# Side-chain replacements in a nanobody modelled against a DUF4176 protein

The target was a DUF4176 domain-containing protein from Eubacteriales: MEKVEFLPLGSIVVINGGVKKYMIIARGLNVNLGNKQVFFDYGACRYPEGMEGDQVMYFQHEDIAKIIFNGFNDEDNEMMIKNINNQLSVTKLERANVKELKAEMEVSNG

The starting binder was a nanobody: DVQLVESGGGLVQPGGSLRLSCAASGFTFSNYDMGWFRQAPGKEREFIGAIDDDTGTTYYADSEQGRFTISRDNSKNTLYLQMNSLRPEDTAVYYCAKARFLIPGFVYPENFGYWGQGTLVTVSS

Predicted starting complex, target first:
Amino acid sequence: MEKVEFLPLGSIVVINGGVKKYMIIARGLNVNLGNKQVFFDYGACRYPEGMEGDQVMYFQHEDIAKIIFNGFNDEDNEMMIKNINNQLSVTKLERANVKELKAEMEVSNG
Amino acid sequence: DVQLVESGGGLVQPGGSLRLSCAASGFTFSNYDMGWFRQAPGKEREFIGAIDDDTGTTYYADSEQGRFTISRDNSKNTLYLQMNSLRPEDTAVYYCAKARFLIPGFVYPENFGYWGQGTLVTVSS
């Protein structure tokens, strides 16, 4: 629902509570968690390993503790961010709330 | 090839303790959330708990909290399950599992998509 100040693809970040580096490879994702579909701002792979198989770390902008490197920004990136934010303004999906997901983890066997 | 090989199962008396190990190969062990599941005879596989790849934070199903401890040693590519105060209802095949994807600070059982062959734990009165 709210606009996101998306980082460029290729940005390298550290997530709250951790020390490992992640490289952003996707933005504005609909992800199936069990029997529901939720929205994440980012998908990332480990840096410097890159993609290992199909594993992705999904997270929201507010989960970022530190930006190590801002990726390439040009007119195409800015247009893509605008398009994603336009999509967010009309979607019925809710942004995944990590606190609510944590509350479900101990009883969920989907 | 991803391989997960559980060991350390066996026969133990009620009230006893057992330490299970899971040797991992074929992937970068330190990059994945790892978990333990079990399947008792005639029942569906159930989640025991998991450990985060980055923070080392552990997560446990409500029913197992306090008796079981999950740990990992990334230098040995090994996941552990320490089980204490064992009961006959803990009799099951115990499975090591590797996550398919990650969410920061959150481990959801359906995130696990690969299991080992299992090790049998029998708790006999």

The site comprised target strands bearing Phe40, Arg46, Met57 and Tyr58, loops bearing Lys20, Leu33 and Glu52, and a helix bearing Leu101, Lys102 and Met105. The binder's CDR1 and CDR2 loops made mostly polar contacts, and CDR3 mostly hydrophobic ones.

All structures and binding outcomes were predicted by computer, not measured. Each mutant was compared with its parent, the best design at that point. Numbering is sequential along each chain and follows no antibody scheme.

## Mutant 1

The binder's Ile103 was changed to Leu, Pro104 to Ile and Glu110 to Ser. Ile103 had rested on target Leu33 and Phe40, and Pro104 on target Ile15, Met57 and Phe59, while Glu110 had grazed target Gly34. Predicted binding came out weaker than for the parent. No reliable pose emerged, and the three effects could not be separated.

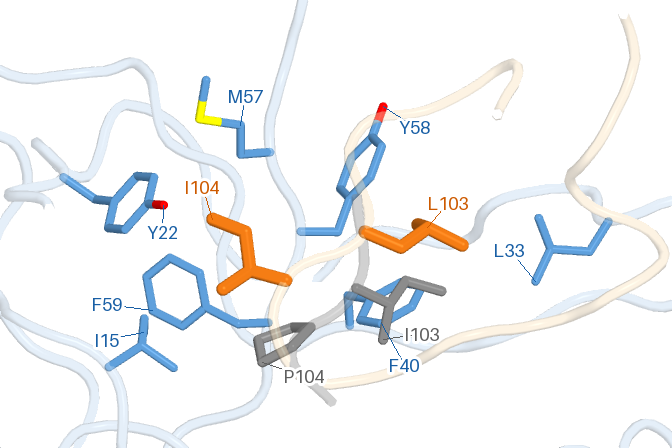
Pro104 to Ile and Ile103 to Leu (old side chains gray, new orange) with target Ile15, Leu33, Phe40 and Met57 (blue). Each close-up shows one of several predicted models, with close polar atoms joined by dashes; the discussion ignores those that don't recur across predictions.

## Mutant 2

Ser30 to Thr, Tyr32 to Asp and Arg100 to Phe were combined. Ser30 and Tyr32 had hydrogen-bonded to target Lys20 and Glu52, respectively, and Arg100 had brushed target residues 54 to 56. Modelled engagement of the target waned. The binder could not be placed with confidence, leaving the cause unresolved.

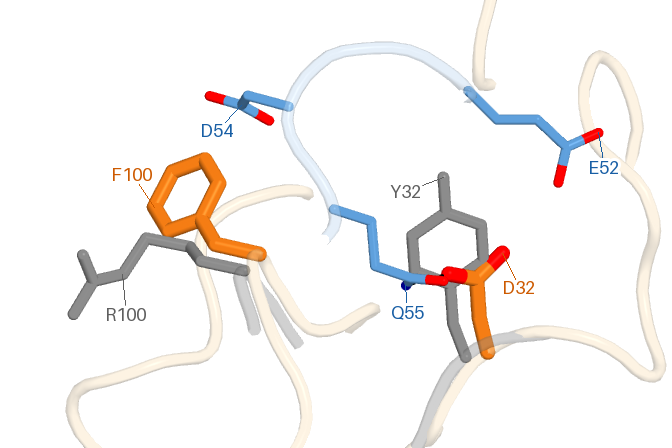
Tyr32 to Asp and Arg100 to Phe, with target Glu52, Asp54 and Gln55.

## Mutant 3

Pro104 to Met altered only the CDR3 residue lying against target Ile15, Met57 and Phe59. The binder was expected to bind more loosely, and its pose was uncertain. Hydrophobicity was apparently not enough, perhaps because the loop had little room for a longer side chain here.

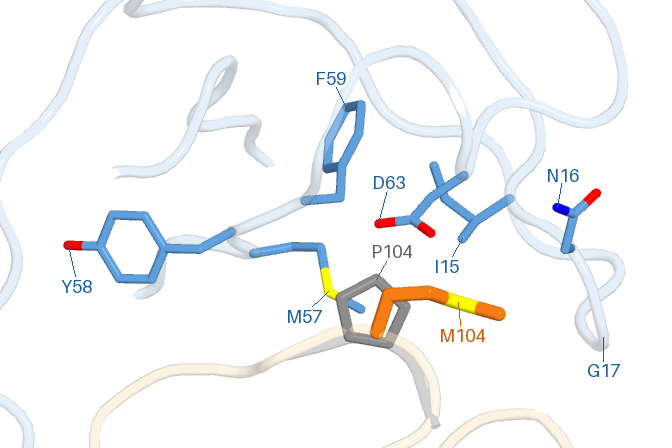
Pro104 to Met, with target Ile15, Met57 and Phe59.

## Mutant 4

Asp53 to Leu replaced a CDR2 residue that had formed salt bridges with target Lys20 and Arg46. Computed binding was weaker than the parent's, with no dependable pose. Leucine probably suited this basic patch poorly, having no negative charge to offer it.

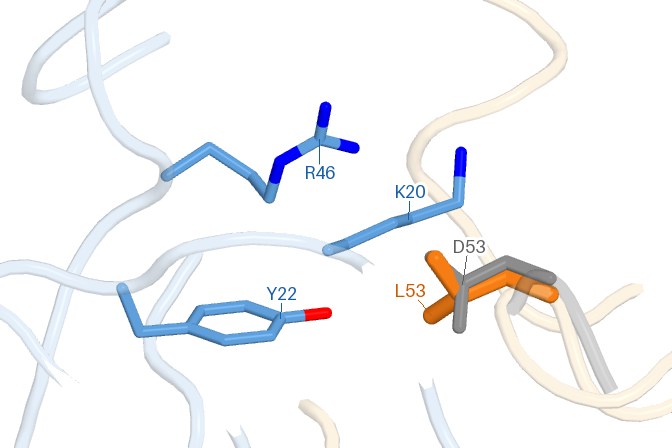
Asp53 to Leu, with target Lys20, Tyr22 and Arg46.

## Mutant 5

The binder received Asn31 to His, Asp54 to Gln and Leu102 to Lys. Asn31 had hydrogen-bonded to target Arg46, Glu49 and Glu52, and Asp54 to the backbone of target Val19 and Lys20. Leu102 had lain against target Gln55 and Met57. Predicted engagement declined, and no pose was trustworthy. A charge beside target Met57 may have been costly, but it was not tested alone.

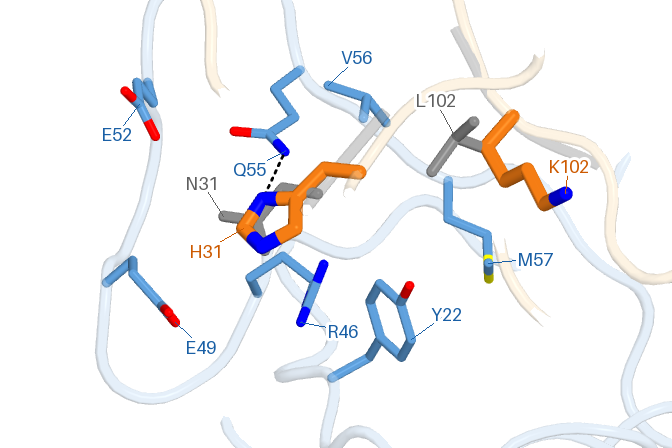
Asn31 to His and Leu102 to Lys, with target Arg46, Glu52 and Met57.

## Mutant 6

Arg100 to Pro changed a residue only lightly touching target Asp54, Gln55 and Val56. The binder was predicted to hold more loosely and lacked a convincing pose. Since the old contacts were slight, proline may instead have distorted the CDR3 backbone.

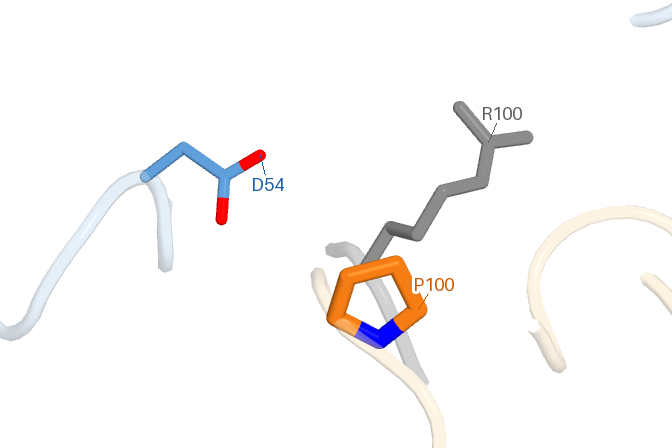
Arg100 to Pro, with target Asp54.

## Mutant 7

Binder Asp54 to Glu lengthened a side chain that had hydrogen-bonded to the backbone of target Val19 and Lys20. Predicted binding came out stronger, and this mutant became the parent. Glu54 kept both bonds and added packing against target Val19. Elsewhere, binder Tyr114 gained a hydrogen bond to target Asp54, while binder Thr55 left target Gly17. These small shifts did not clearly explain the gain.

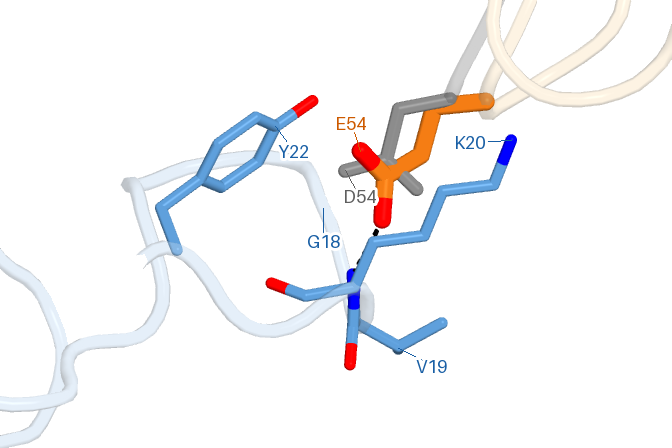
Asp54 to Glu, with target Gly18, Val19 and Lys20.

## Mutant 8

Glu54 to Asp was joined by Pro104 to Val and Phe106 to Leu. The old residues had contacted the target's Lys20 loop, Met57 patch and Met105 helix, respectively. Modelled engagement waned, with no reliable pose. The reversal at position 54 may have contributed, but the share of each replacement was unknown.

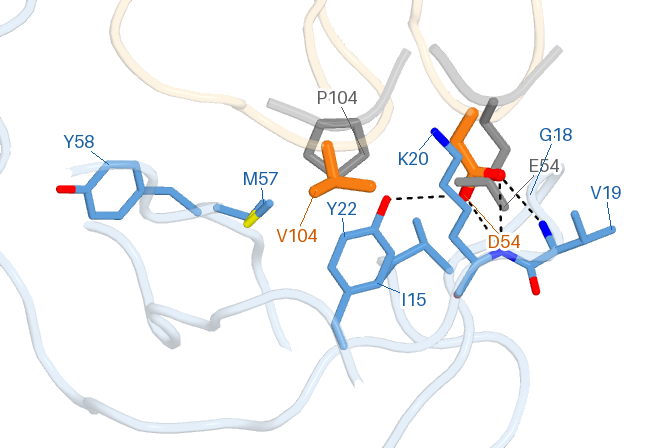
Pro104 to Val and Glu54 to Asp, with target Ile15, Lys20 and Met57.

## Mutant 9

The replacements were Thr28 to Asn, Glu54 to Lys and Tyr108 to Met. Thr28 had hydrogen-bonded to target Glu52 and Glu54 to the target's Lys20 loop, while Tyr108 had touched target Met105. The binder was expected to bind about as before, and the parent was retained.

Asn28 and Lys54 made only glancing contacts, and Met108 still met target Met105. Binder Asn31 gained a hydrogen bond to target Lys20, and binder Phe106 reached target Leu33, possibly offsetting the lost bonds.

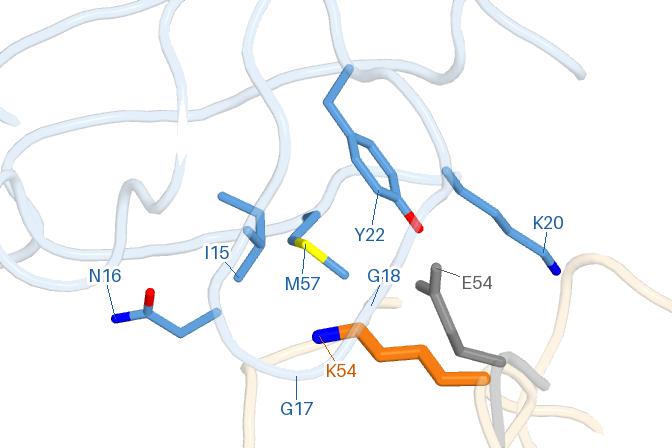
Glu54 to Lys, with target Ile15, Asn16, Gly17 and Gly18.

## Mutant 10

Ser30 to Gly removed the side chain of a residue hydrogen-bonded to target Lys20. Computed binding was about equal to that of the parent, which was kept. The bond survived, presumably because it came from the binder's backbone.

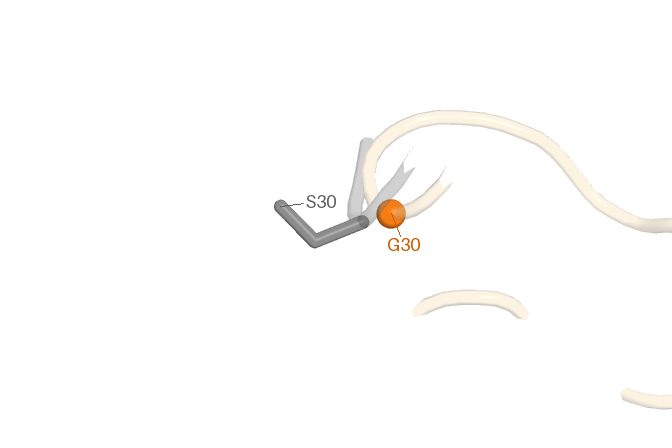
Ser30 to Gly, with no target residue near enough to be drawn.

## Mutant 11

Glu110 to Leu replaced a CDR3 residue that had skimmed target Gly34. Predicted engagement intensified, and Leu110 was carried forward with Glu54. The leucine settled against target Leu33 and Met105. Covering these nonpolar side chains probably outweighed the loss of contacts between binder Asn31 and target Gln55, and between binder Phe106 and target Val98.

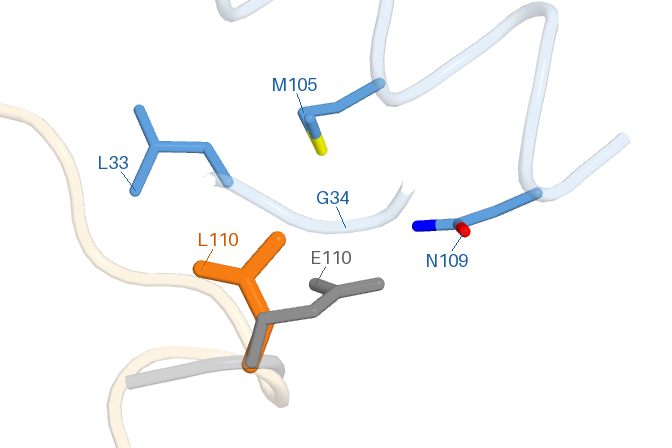
Glu110 to Leu, with target Leu33, Gly34 and Met105.

## Mutant 12

This mutant carried Glu54 to His, Leu102 to Val and Tyr114 to Gln. Glu54 had hydrogen-bonded to target Val19 and Lys20, Leu102 to target Val56 and Tyr58, and Tyr114 to target Asp54. Looser binding was predicted.

His54 bonded instead to the backbone of target Asn16 and Gly18, Val102 kept only the Tyr58 bond of its pair, and Gln114 found no stable partner. Any of these changes could have contributed.

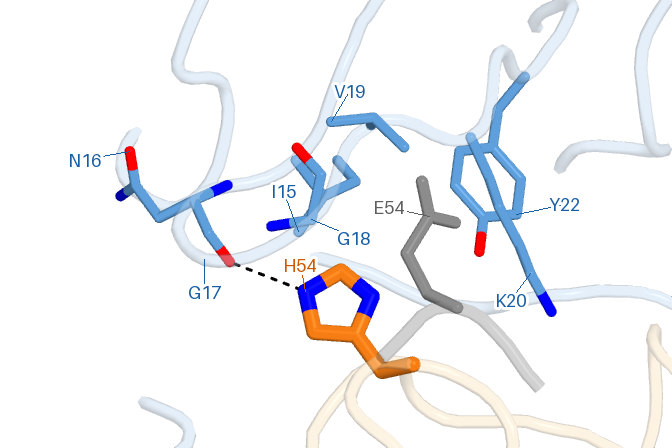
Glu54 to His, with target Ile15, Asn16, Gly17 and Gly18.

## Mutant 13

Glu54 to Asp, Pro104 to Gly and Leu110 to Glu were made together. Glu54 had held the target's Lys20 loop, Pro104 had covered its Met57 patch, and Leu110 its Leu33 and Met105. Modelled binding came out stronger, making this the parent.

The pose shifted, and Gly104 formed a backbone-to-backbone hydrogen bond with target Tyr58. Binder Arg100 gained a bond to target Asn32, and binder Phe101 reached target Val31. The other two replacements restored starting residues, so Gly104 alone distinguished this mutant from the starting design. A small, flexible residue probably let CDR3 pair more closely with the target strand.

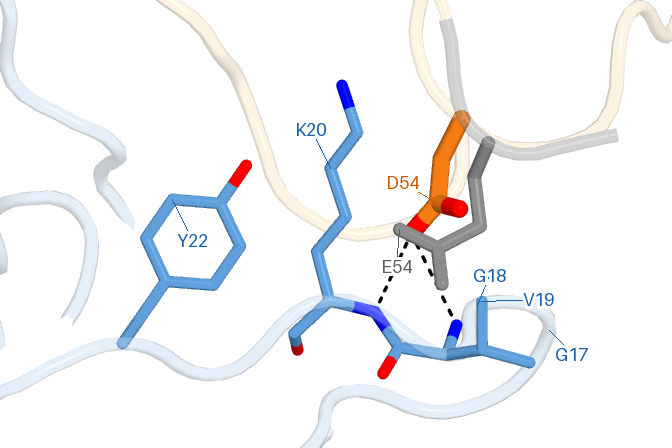
Glu54 to Asp, with target Gly18, Val19 and Lys20.

## Mutant 14

Phe101 to Ser exchanged a ring that had lain against target Val31, Leu33 and Tyr58. Predicted engagement fell sharply, and no credible pose remained. Serine was probably too small and polar to cover this hydrophobic surface.

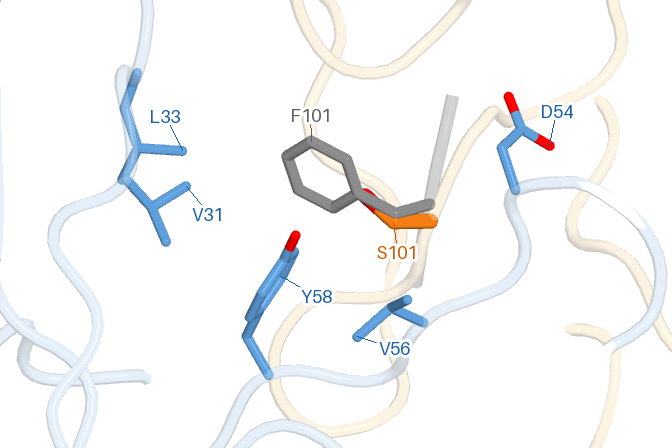
Phe101 to Ser, with target Val31, Leu33 and Tyr58.

## Mutant 15

Tyr32 to Gly accompanied Phe106 to Val and Pro109 to Lys. Tyr32 had touched target Gln55, Phe106 had spanned target Leu101, Lys102 and Met105, and Pro109 had also met Met105. The binder was expected to bind more tightly, and all three replacements were kept.

Gly32 only grazed target Gln55, while Val106 and Lys109 together covered the same three helix residues. Binder Ser30 and Asn31 made new contacts with target Arg46, although Asn31 lost its hydrogen bond there. CDR1 may have settled more favorably, but no single replacement could be credited.

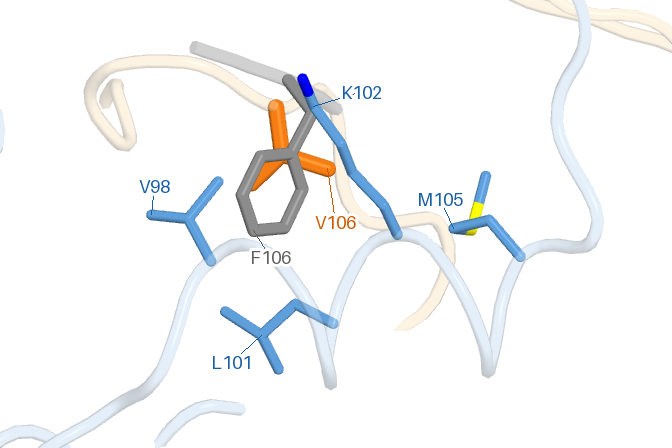
Phe106 to Val, with target Leu101, Lys102 and Met105.

## Mutant 16

Tyr114 to Arg altered a residue in marginal contact with target Asp54. Computed binding came out weaker than for the parent. Arg114 made no lasting contact despite its complementary charge, and CDR1 lost contacts with target Arg46 and Glu52, suggesting an indirect effect.

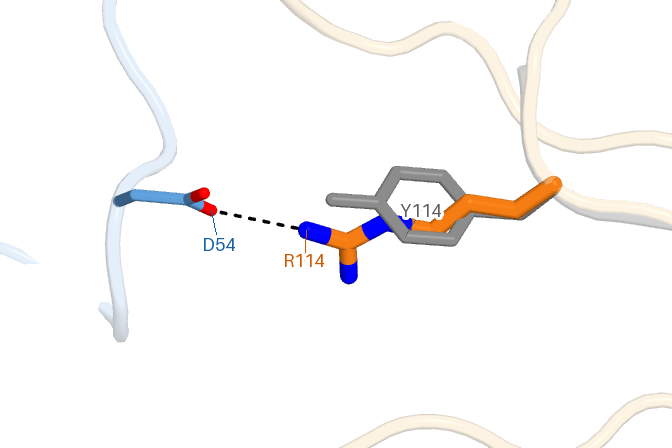
Tyr114 to Arg, with target Asp54.

## The resulting design and the target's preferences

Mutant 15 ranked best overall, differing from the start by Tyr32 to Gly, Pro104 to Gly, Phe106 to Val and Pro109 to Lys. Its predicted binding was far better than the starting design's, and its interface was modelled with moderate confidence.

Its sequence was: DVQLVESGGGLVQPGGSLRLSCAASGFTFSNGDMGWFRQAPGKEREFIGAIDDDTGTTYYADSEQGRFTISRDNSKNTLYLQMNSLRPEDTAVYYCAKARFLIGGVVYKENFGYWGQGTLVTVSS

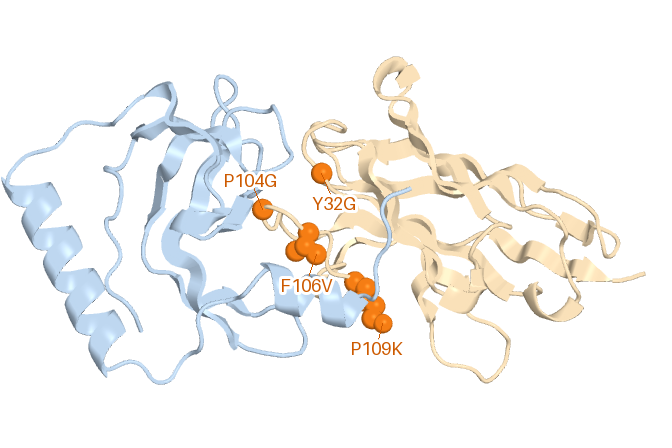
The final complex, with the target pale blue, the binder pale orange and side chains differing from the start as orange spheres.

The predictions favored a CDR3 that paired its backbone with target Val56 and Tyr58 through binder Leu102 and Gly104, and covered the neighboring hydrophobic surface with Phe101 and Ile103. They also favored an acidic residue at binder position 53, facing target Lys20. Asp and Glu at binder position 54 both bonded to that loop's backbone, and Val106 with Lys109 served against the target helix. Leucine at binder position 110 helped but was not tested with Gly104.

Replacements to avoid, on these predictions, were a small polar residue at 101, a bulky one at 104, a hydrophobic one at 53, proline at 100 and arginine at 114.